# Designing a minibinder against a RelE/StbE family toxin

The target is a type II toxin-antitoxin system mRNA interferase toxin of the RelE/StbE family, from Lactobacillaceae.

Target sequence: MYNIKTTKLFDKRFANLGKYFLLSNDEIKEATEAIKYSIVELQQNGVLPDEYDDHVLEDEPWTGFNEYHVLDDLLVIYYRVDKKKNLRFTTITTHRELRKGNLD

Starting binder sequence: MEESIEFTYEQAAILFRLYLAFRKLARKLGLENNPEAKRIKKLLINSAVPFFKEFERLAKKRKQ

Folding the sequences together gives this model.
């Protein structure tokens, strides 16, 4: 079973999705449940269903981080701390923010 | 690893799996902003949430 650790930034954004992102109430509910489910899958299996499109980023400054989709333009960024089966959840973001290289 | 726990998890996940599959299909077809596709996604995730919570509740009772 994998160990999930989150940053303060991830926690703050997850608790306040509507403050940080332009989402309807329905989208906030959808994203919340999709994130919760993705964490359960990662804890149990260490891998996400293909539908999350989880992949390793190859471009700087995010080289080596994992990115997956919880909404069409809402992403979770995490990285693996191998060989300890630890996953560090870095942030929730958008393609636009990620392209700018700013994770705050 | 308890087989009943794995079985319960998979049952709780079935509607989330369907939601994810539909979302991927809608994106592949270029329908991610289509109003009907958005409505169907909403229906799926809204059904998956109560179903998942019911399994979580039942799992807690079984451990008592």
């Amino acid at each position: 079973m994998y160990n999930i650790k989150t940053t303060k930034l991830f926690d703050k954004r997850f608790a306040n999705l509507g403050k940080y992102f332009l989402l309807s109430n329905d989208e906030i509910k959808e994203a919340t449940e999709a994130i919760k489910y993705s964490i359960v899958e990662l804890q149990q299996n260490g891998v996400l269903p293909d539908e999350y499109d989880d992949h390793v980023l190859e471009d700087e400054p995010w080289t080596g981080f994992n990115e997956y989709h919880v909404l069409d333009d809402l992403l979770v960024i995490y990285y693996r701390v191998d060989k300890k089966k630890n996953l560090r959840f870095t942030t929730i973001t958008t393609h636009r923010e990620l392209r700018k290289g700013n994770l705050d | 690893m308890e087989e009943s726990i794995e079985f319960t998890y998979e049952q709780a996940a079935i509607l989330f799996r369907l939601y994810l599959a539909f979302r991927k299909l809608a994106r592949k077809l270029g329908l991610e902003n289509n109003p009907e596709a958005k409505r169907i996604k909403k229906l799926l995730i809204n059904s998956a949430v109560p179903f998942f919570k019911e399994f979580e509740r039942l799992a807690k009772k079984r451990k008592q």

Every structure and binding outcome here comes from computation rather than experiment.

## Design 1: I45T/V49D

Model output for I45T/V49D: essentially unaltered binding to the target. The starting binder, our first running best, has no reliably predicted position on the target. In the variant's second helix, Thr45 finds no consistent partner and Asp49 sits near the target's Glu33, another negative charge. Neither offers an evident attraction, and neither is kept.

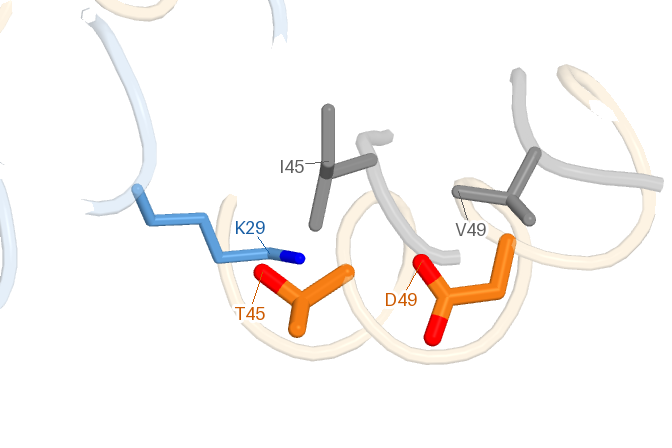
I45T/V49D near target Lys29, with the old binder overlaid on the new pose; old side chains are gray, new ones orange and target residues blue. The close-ups each come from a single predicted structure, whose polar contacts are dashed; the text counts only contacts that most of the models share.

## Design 2: Y9K

Y9K vs. the running best: weaker predicted binding. An aromatic ring in the first helix becomes a flexible, positive side chain. Neither version docks convincingly, so contacts cannot explain the drop.

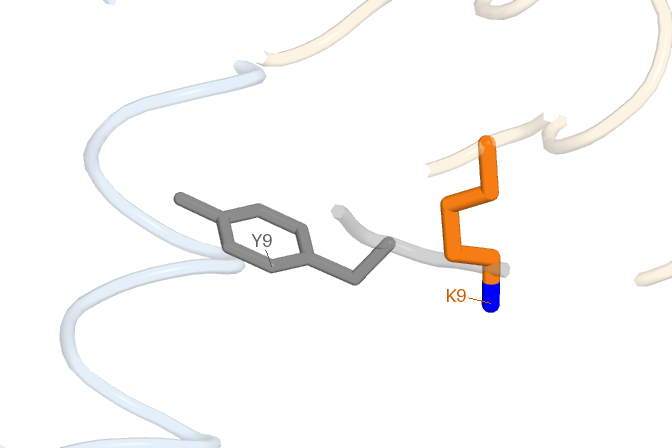
Y9K, with the old binder overlaid on the new pose and no target residue close enough to draw.

## Design 3: Y19H/K42Y

Carrying Y19H/K42Y, the binder is expected to attach less firmly. The first helix gets a smaller ring, and the second trades a positive charge for an aromatic group. Placement remains uncertain, and the two effects cannot be separated.

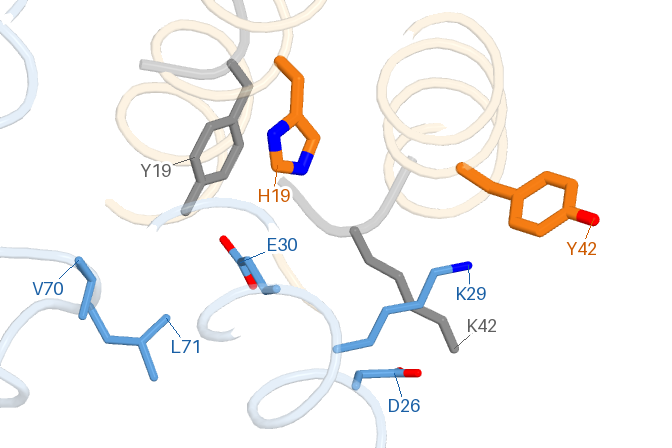
Y19H/K42Y with target Asp26, Lys29, Glu30, Val70 and Leu71.

## Design 4: R17L/L20I

Model output for R17L/L20I: impaired binding. The first helix loses a charge and gains a beta-branched residue. With no dependable model of either complex, the cause is unclear, and the starting binder remains the running best.

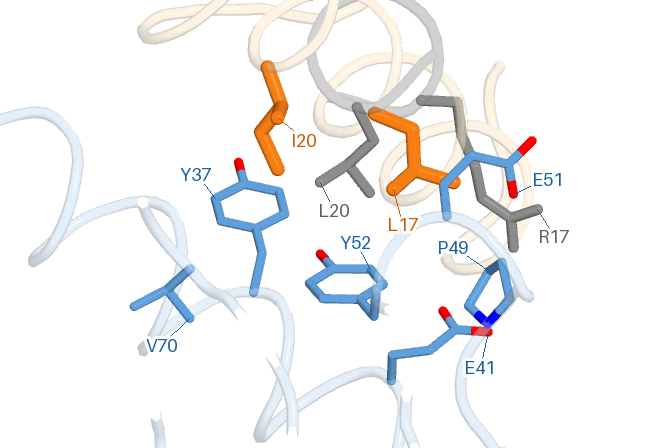
R17L/L20I with target Tyr37, Glu41, Pro49, Glu51, Tyr52 and Val70.

## Design 5: A21K

A21K vs. the running best: much stronger predicted binding. The binder now has a well-defined position. Lys21, in the first helix, lies against the target's Glu51 and forms a salt bridge with it. Alanine has neither the reach nor the charge to do this, so the new pairing plausibly anchors the helix. A21K is carried forward.

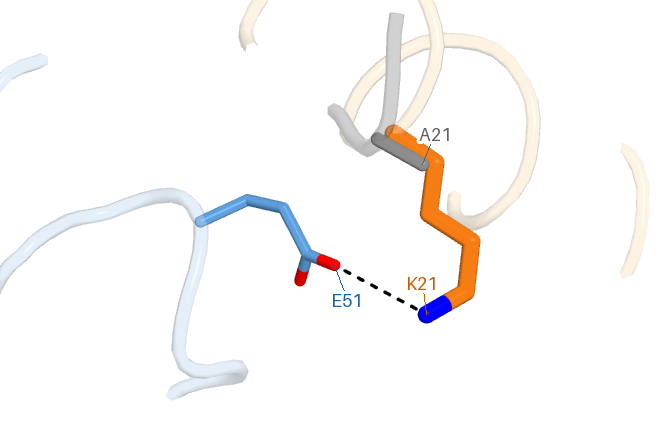
A21K beside target Glu51.

## Design 6: A13H/I45F

Carrying A13H/I45F, the binder is predicted to hold less firmly. His13 keeps alanine's contact with target Tyr37 and adds a hydrogen bond to it. Phe45 extends beyond isoleucine's partner, target Glu33, to Lys29 and Glu30.

Elsewhere, binder Phe16 and Arg17 reach target Ala34 and Pro49, respectively. However, Arg17 loses its hydrogen bond to target Tyr37 and its salt bridge to Glu41, and binder Tyr9 leaves target Gln44. The larger side chains may disturb the fit, though neither can be singled out.

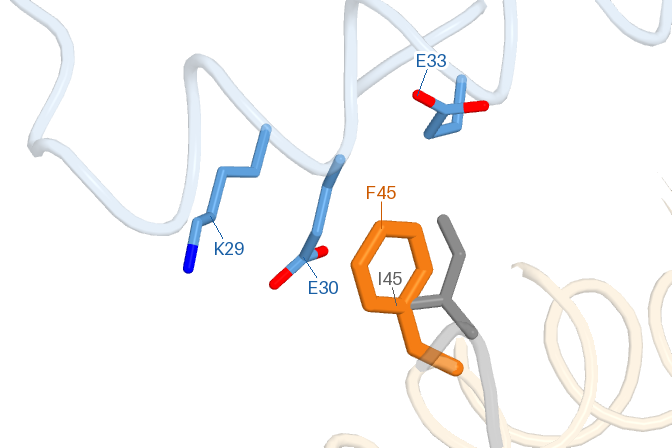
I45F with target Lys29, Glu30 and Glu33.

## Design 7: F16L/Y19R

Model output for F16L/Y19R: severely impaired binding. In the running best, Phe16 rests against target Glu33 and Tyr37, while Tyr19 touches Glu30 and hydrogen-bonds to it. With both rings gone, the binder can no longer be placed reliably. Arginine might seem a natural partner for Glu30, but it does not rescue this pair.

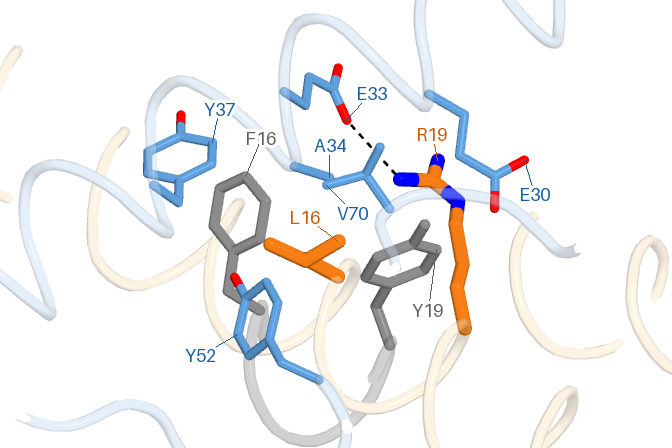
F16L/Y19R with target Glu30, Glu33, Ala34, Tyr37, Tyr52 and Val70.

## Design 8: Y19F/L20R

Y19F/L20R vs. the running best: far weaker in the prediction, with no clear docking position. Phe19 lacks the hydroxyl that tyrosine offers target Glu30. Arg20 puts a charge where leucine nestles among target Tyr37, Pro49, Glu51 and Tyr52, a largely nonpolar setting. Either change could be costly.

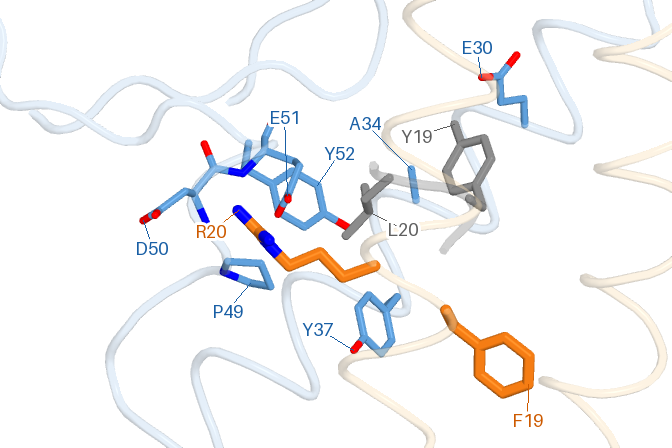
Y19F/L20R overlaid on the earlier design's pose, with target Glu30, Tyr37, Pro49, Glu51 and Tyr52.

## Design 9: R23E/F52W

Carrying R23E/F52W, the binder is expected to attach much less firmly. Arg23 hydrogen-bonds to the backbone of target His69 and Val70, and binder Phe52 leans on target Tyr37. Glutamate cannot donate hydrogen bonds as arginine does, and tryptophan needs more room than phenylalanine. Either could explain why the modelled complex becomes uncertain.

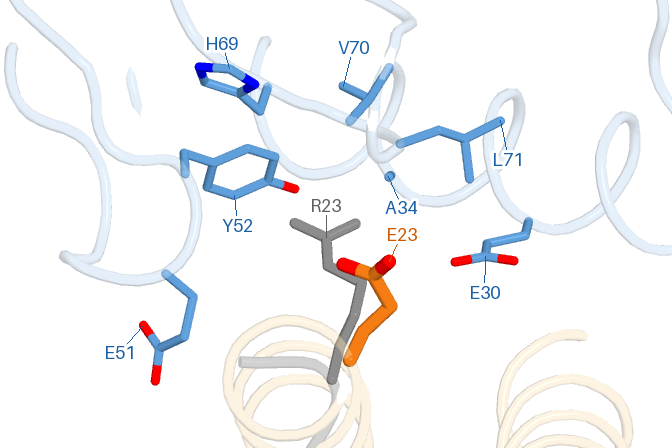
R23E with target Glu30, His69, Val70 and Leu71 among the surrounding residues.

## Design 10: K24L

Model output for K24L: about the same binding. Leu24 touches target Glu51 just as lysine does, and binder Arg17 gains contact with target Pro49. Lys24 forms no salt bridge in the running best, which may be why its charge is dispensable here. With no clear gain, lysine stays.

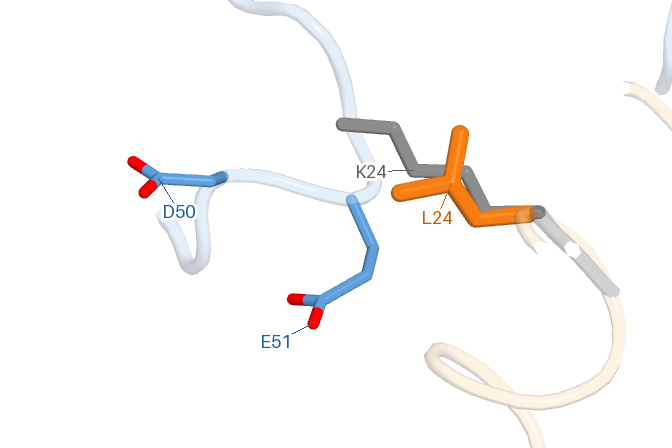
K24L beside target Asp50 and Glu51.

## Design 11: F52E

F52E vs. the running best: weaker computed binding. The second helix loses a ring that meets target Tyr37, and the new glutamate lies against the similarly charged Glu33. The binder shifts. Its Phe51 takes up contact with Tyr37, and its Phe16 and Arg17 reach target Ala34 and Pro49. Meanwhile, binder Ala13 leaves Tyr37, and Arg17 loses its polar links to Tyr37 and Glu41. Charge repulsion and lost aromatic contact probably both contribute.

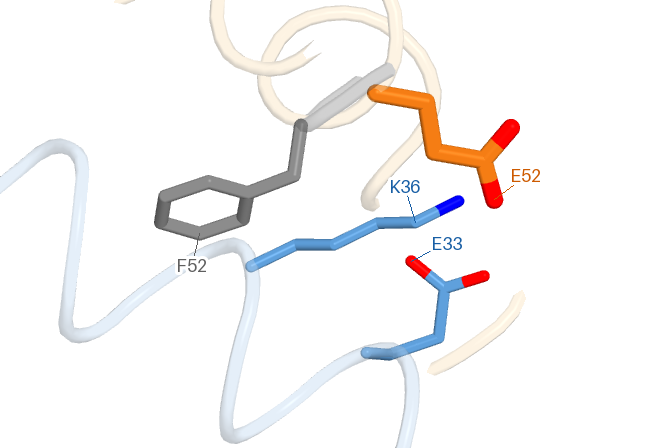
F52E with target Glu33 and Lys36, the old binder overlaid on the new pose.

## Design 12: L20M/E32R

Carrying L20M/E32R, the binder is predicted to hold far less firmly. Arg32 replaces a loop glutamate close to target Asp72, which in principle removes a repulsion. Met20 is hydrophobic but more flexible than leucine, and may fit less well among target Tyr37, Pro49, Glu51 and Tyr52. The variant has no trustworthy placement, so the responsible substitution is unknown.

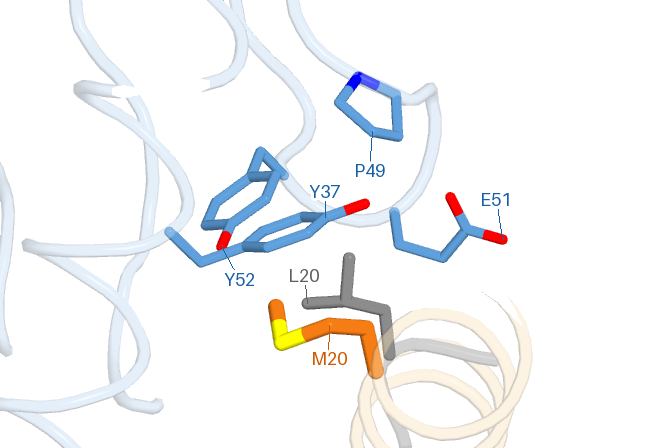
L20M with target Tyr37, Pro49, Glu51 and Tyr52.

## Design 13: Y19K

Model output for Y19K: greatly impaired binding. Here position 19 changes alone, and the defined docking position is lost. Lysine could in principle pair with target Glu30, but tyrosine presents both a flat surface and a precisely placed hydroxyl to that residue. Opposite charge appears to be a poor replacement for this geometry.

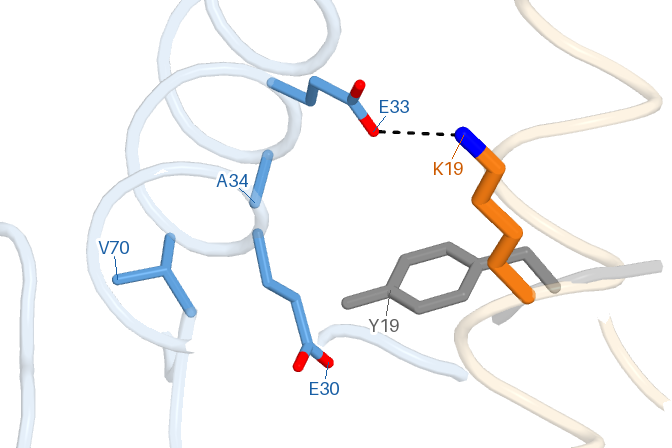
Y19K with target Glu30, Glu33, Ala34 and Val70.

## Design 14: K21I

K21I vs. the running best: weaker predicted binding. Ile21 still touches target Glu51 but cannot form a salt bridge. Binder Arg17 takes over that pairing and contacts target Pro49, giving up its bonds to Tyr37 and Glu41. The comparison suggests that lysine's charge matters beyond simply filling space.

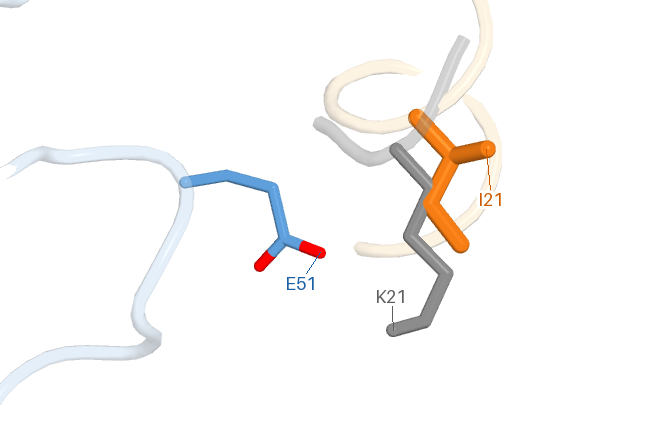
K21I beside target Glu51.

## Design 15: F16Q

Carrying F16Q, the binder is expected to attach much less firmly. A polar amide replaces the ring lying against target Glu33 and Tyr37, and the model no longer settles on a position. This site probably needs a nonpolar surface to cover Tyr37.

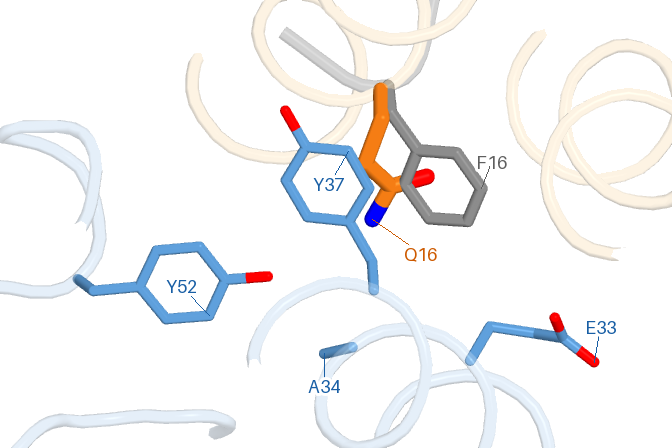
F16Q with target Glu33, Ala34, Tyr37 and Tyr52.

## Design 16: F16I/N46W

Model output for F16I/N46W: greatly improved binding. Ile16 keeps a nonpolar contact with target Tyr37 but no longer touches Glu33. In the second helix, Asn46's hydrogen bond to target Lys29 gives way to a tryptophan lying against that residue, a useful way to cover lysine's long hydrocarbon chain.

Binder Tyr9 moves from target Gln44 to Tyr37. Binder Arg17 trades its polar bonds to Tyr37 and Glu41 for close contact with Tyr37 and Pro49, so those bonds are apparently not essential. The gain belongs to the pair of substitutions, and both join A21K in the running best.

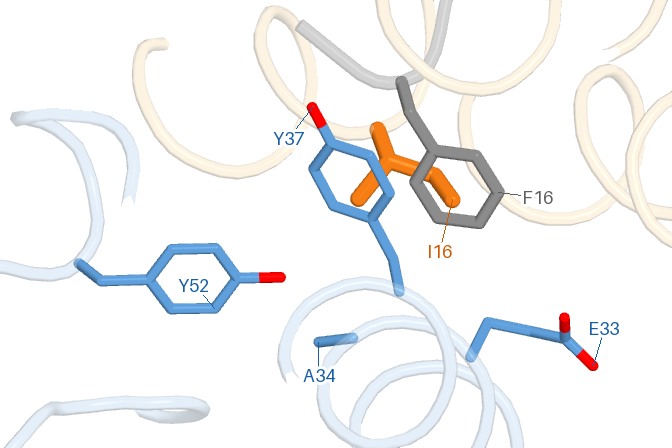
F16I with target Glu33, Ala34, Tyr37 and Tyr52.

## Design 17: Y19W

Y19W vs. the running best: far weaker in the model, with placement again uncertain. Tryptophan is aromatic and can donate a hydrogen bond, but it is bulkier and its donor sits elsewhere. It probably cannot reproduce tyrosine's fit against target Glu30.

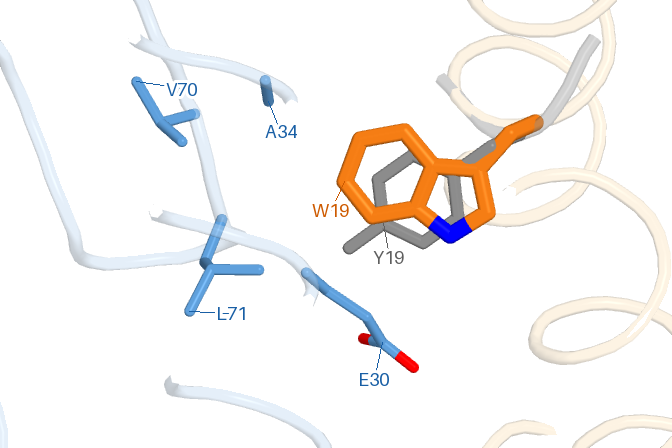
Y19W with target Glu30, Ala34, Val70 and Leu71.

## Design 18: A13H

Carrying A13H, the binder is predicted to hold much less firmly. His13 retains alanine's contact with target Tyr37, and also touches and hydrogen-bonds to target Glu41. Binder Lys41 gains a salt bridge with target Glu30. Yet binder Tyr9 and Arg17 both lose contact with Tyr37, and binder Ile45 leaves target Lys29. As in design 6, a larger residue here seems to add a local bond at its neighbors' expense.

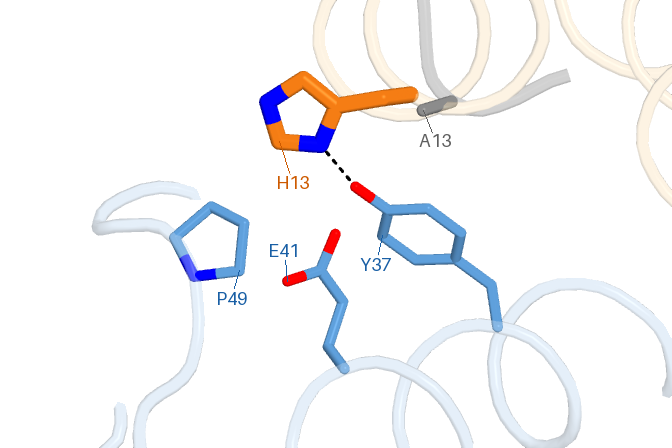
A13H with target Tyr37, Glu41 and Pro49.

## Design 19: I16F/I45F

Model output for I16F/I45F: severely impaired binding. In the running best, Ile16 meets target Tyr37, and Ile45 spans target Lys29, Glu30 and Glu33. With rings at both positions, no reliable complex emerges. Crowding is plausible, but Phe16 is compatible with docking in design 5, and this pair does not isolate either change.

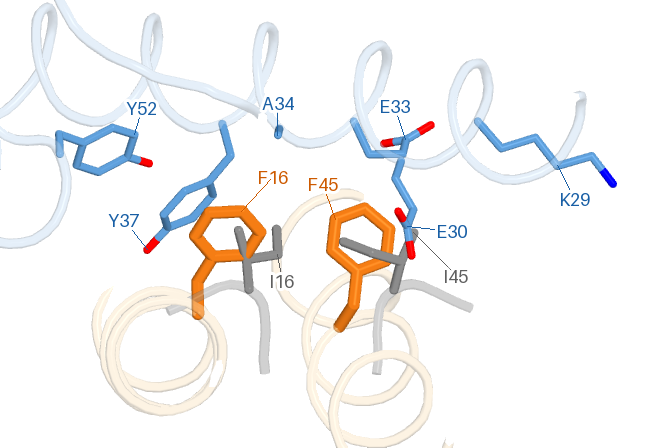
I16F/I45F with target Lys29, Glu30, Glu33, Ala34, Tyr37 and Tyr52.

## The best design

The best overall is design 16, which carries F16I/A21K/N46W. It has a confidently modelled interface and far stronger predicted binding than the starting binder.

Final binder sequence: MEESIEFTYEQAAILIRLYLKFRKLARKLGLENNPEAKRIKKLLIWSAVPFFKEFERLAKKRKQ

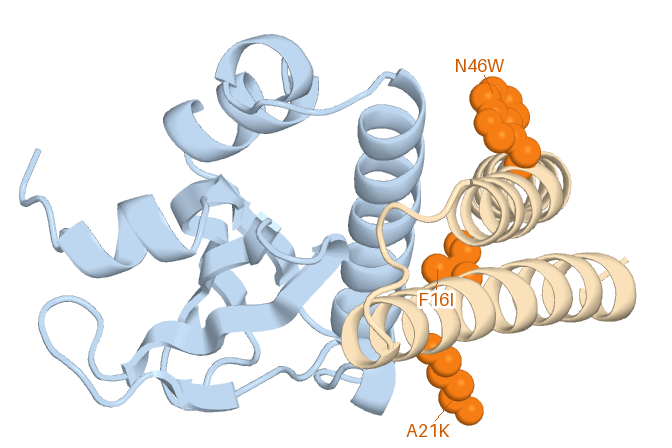
The final complex, with the target pale blue, the binder pale orange and side chains that differ from the start as orange spheres.

## What the predictions favor against this target

The predictions favor close nonpolar contact around target Tyr37, which binder Tyr9, Ala13, Ile16, Arg17 and Phe52 surround in the final model. Position 13 does best small, 16 hydrophobic and 52 as phenylalanine. Nearby, binder Leu20 fits against target Glu51 and Tyr52, although its replacements are only tested in pairs.

Positive charges suit specific acidic sites. The clearest case is binder Lys21 with target Glu51, which Arg17 also engages. The final model further pairs binder Arg23 with target Asp72, Lys24 with Asp53 and Lys42 with Asp26, though these bridges are not individually tested in that design. At target Glu30, the preferred partner is binder Tyr19, and both lysine and tryptophan fare far worse.

Along the second helix, the favored design lays Ile45, Trp46 and Val49 over the target's Lys29, Glu30 and Glu33, with Trp46 supported only in combination with Ile16.

The predictions argue against histidine at binder position 13, glutamine at 16, replacing Tyr19, removing the charge at 21, and putting glutamate at 52, near target Glu33. They favor a new hydrogen bond or charge only where the surrounding fit is preserved.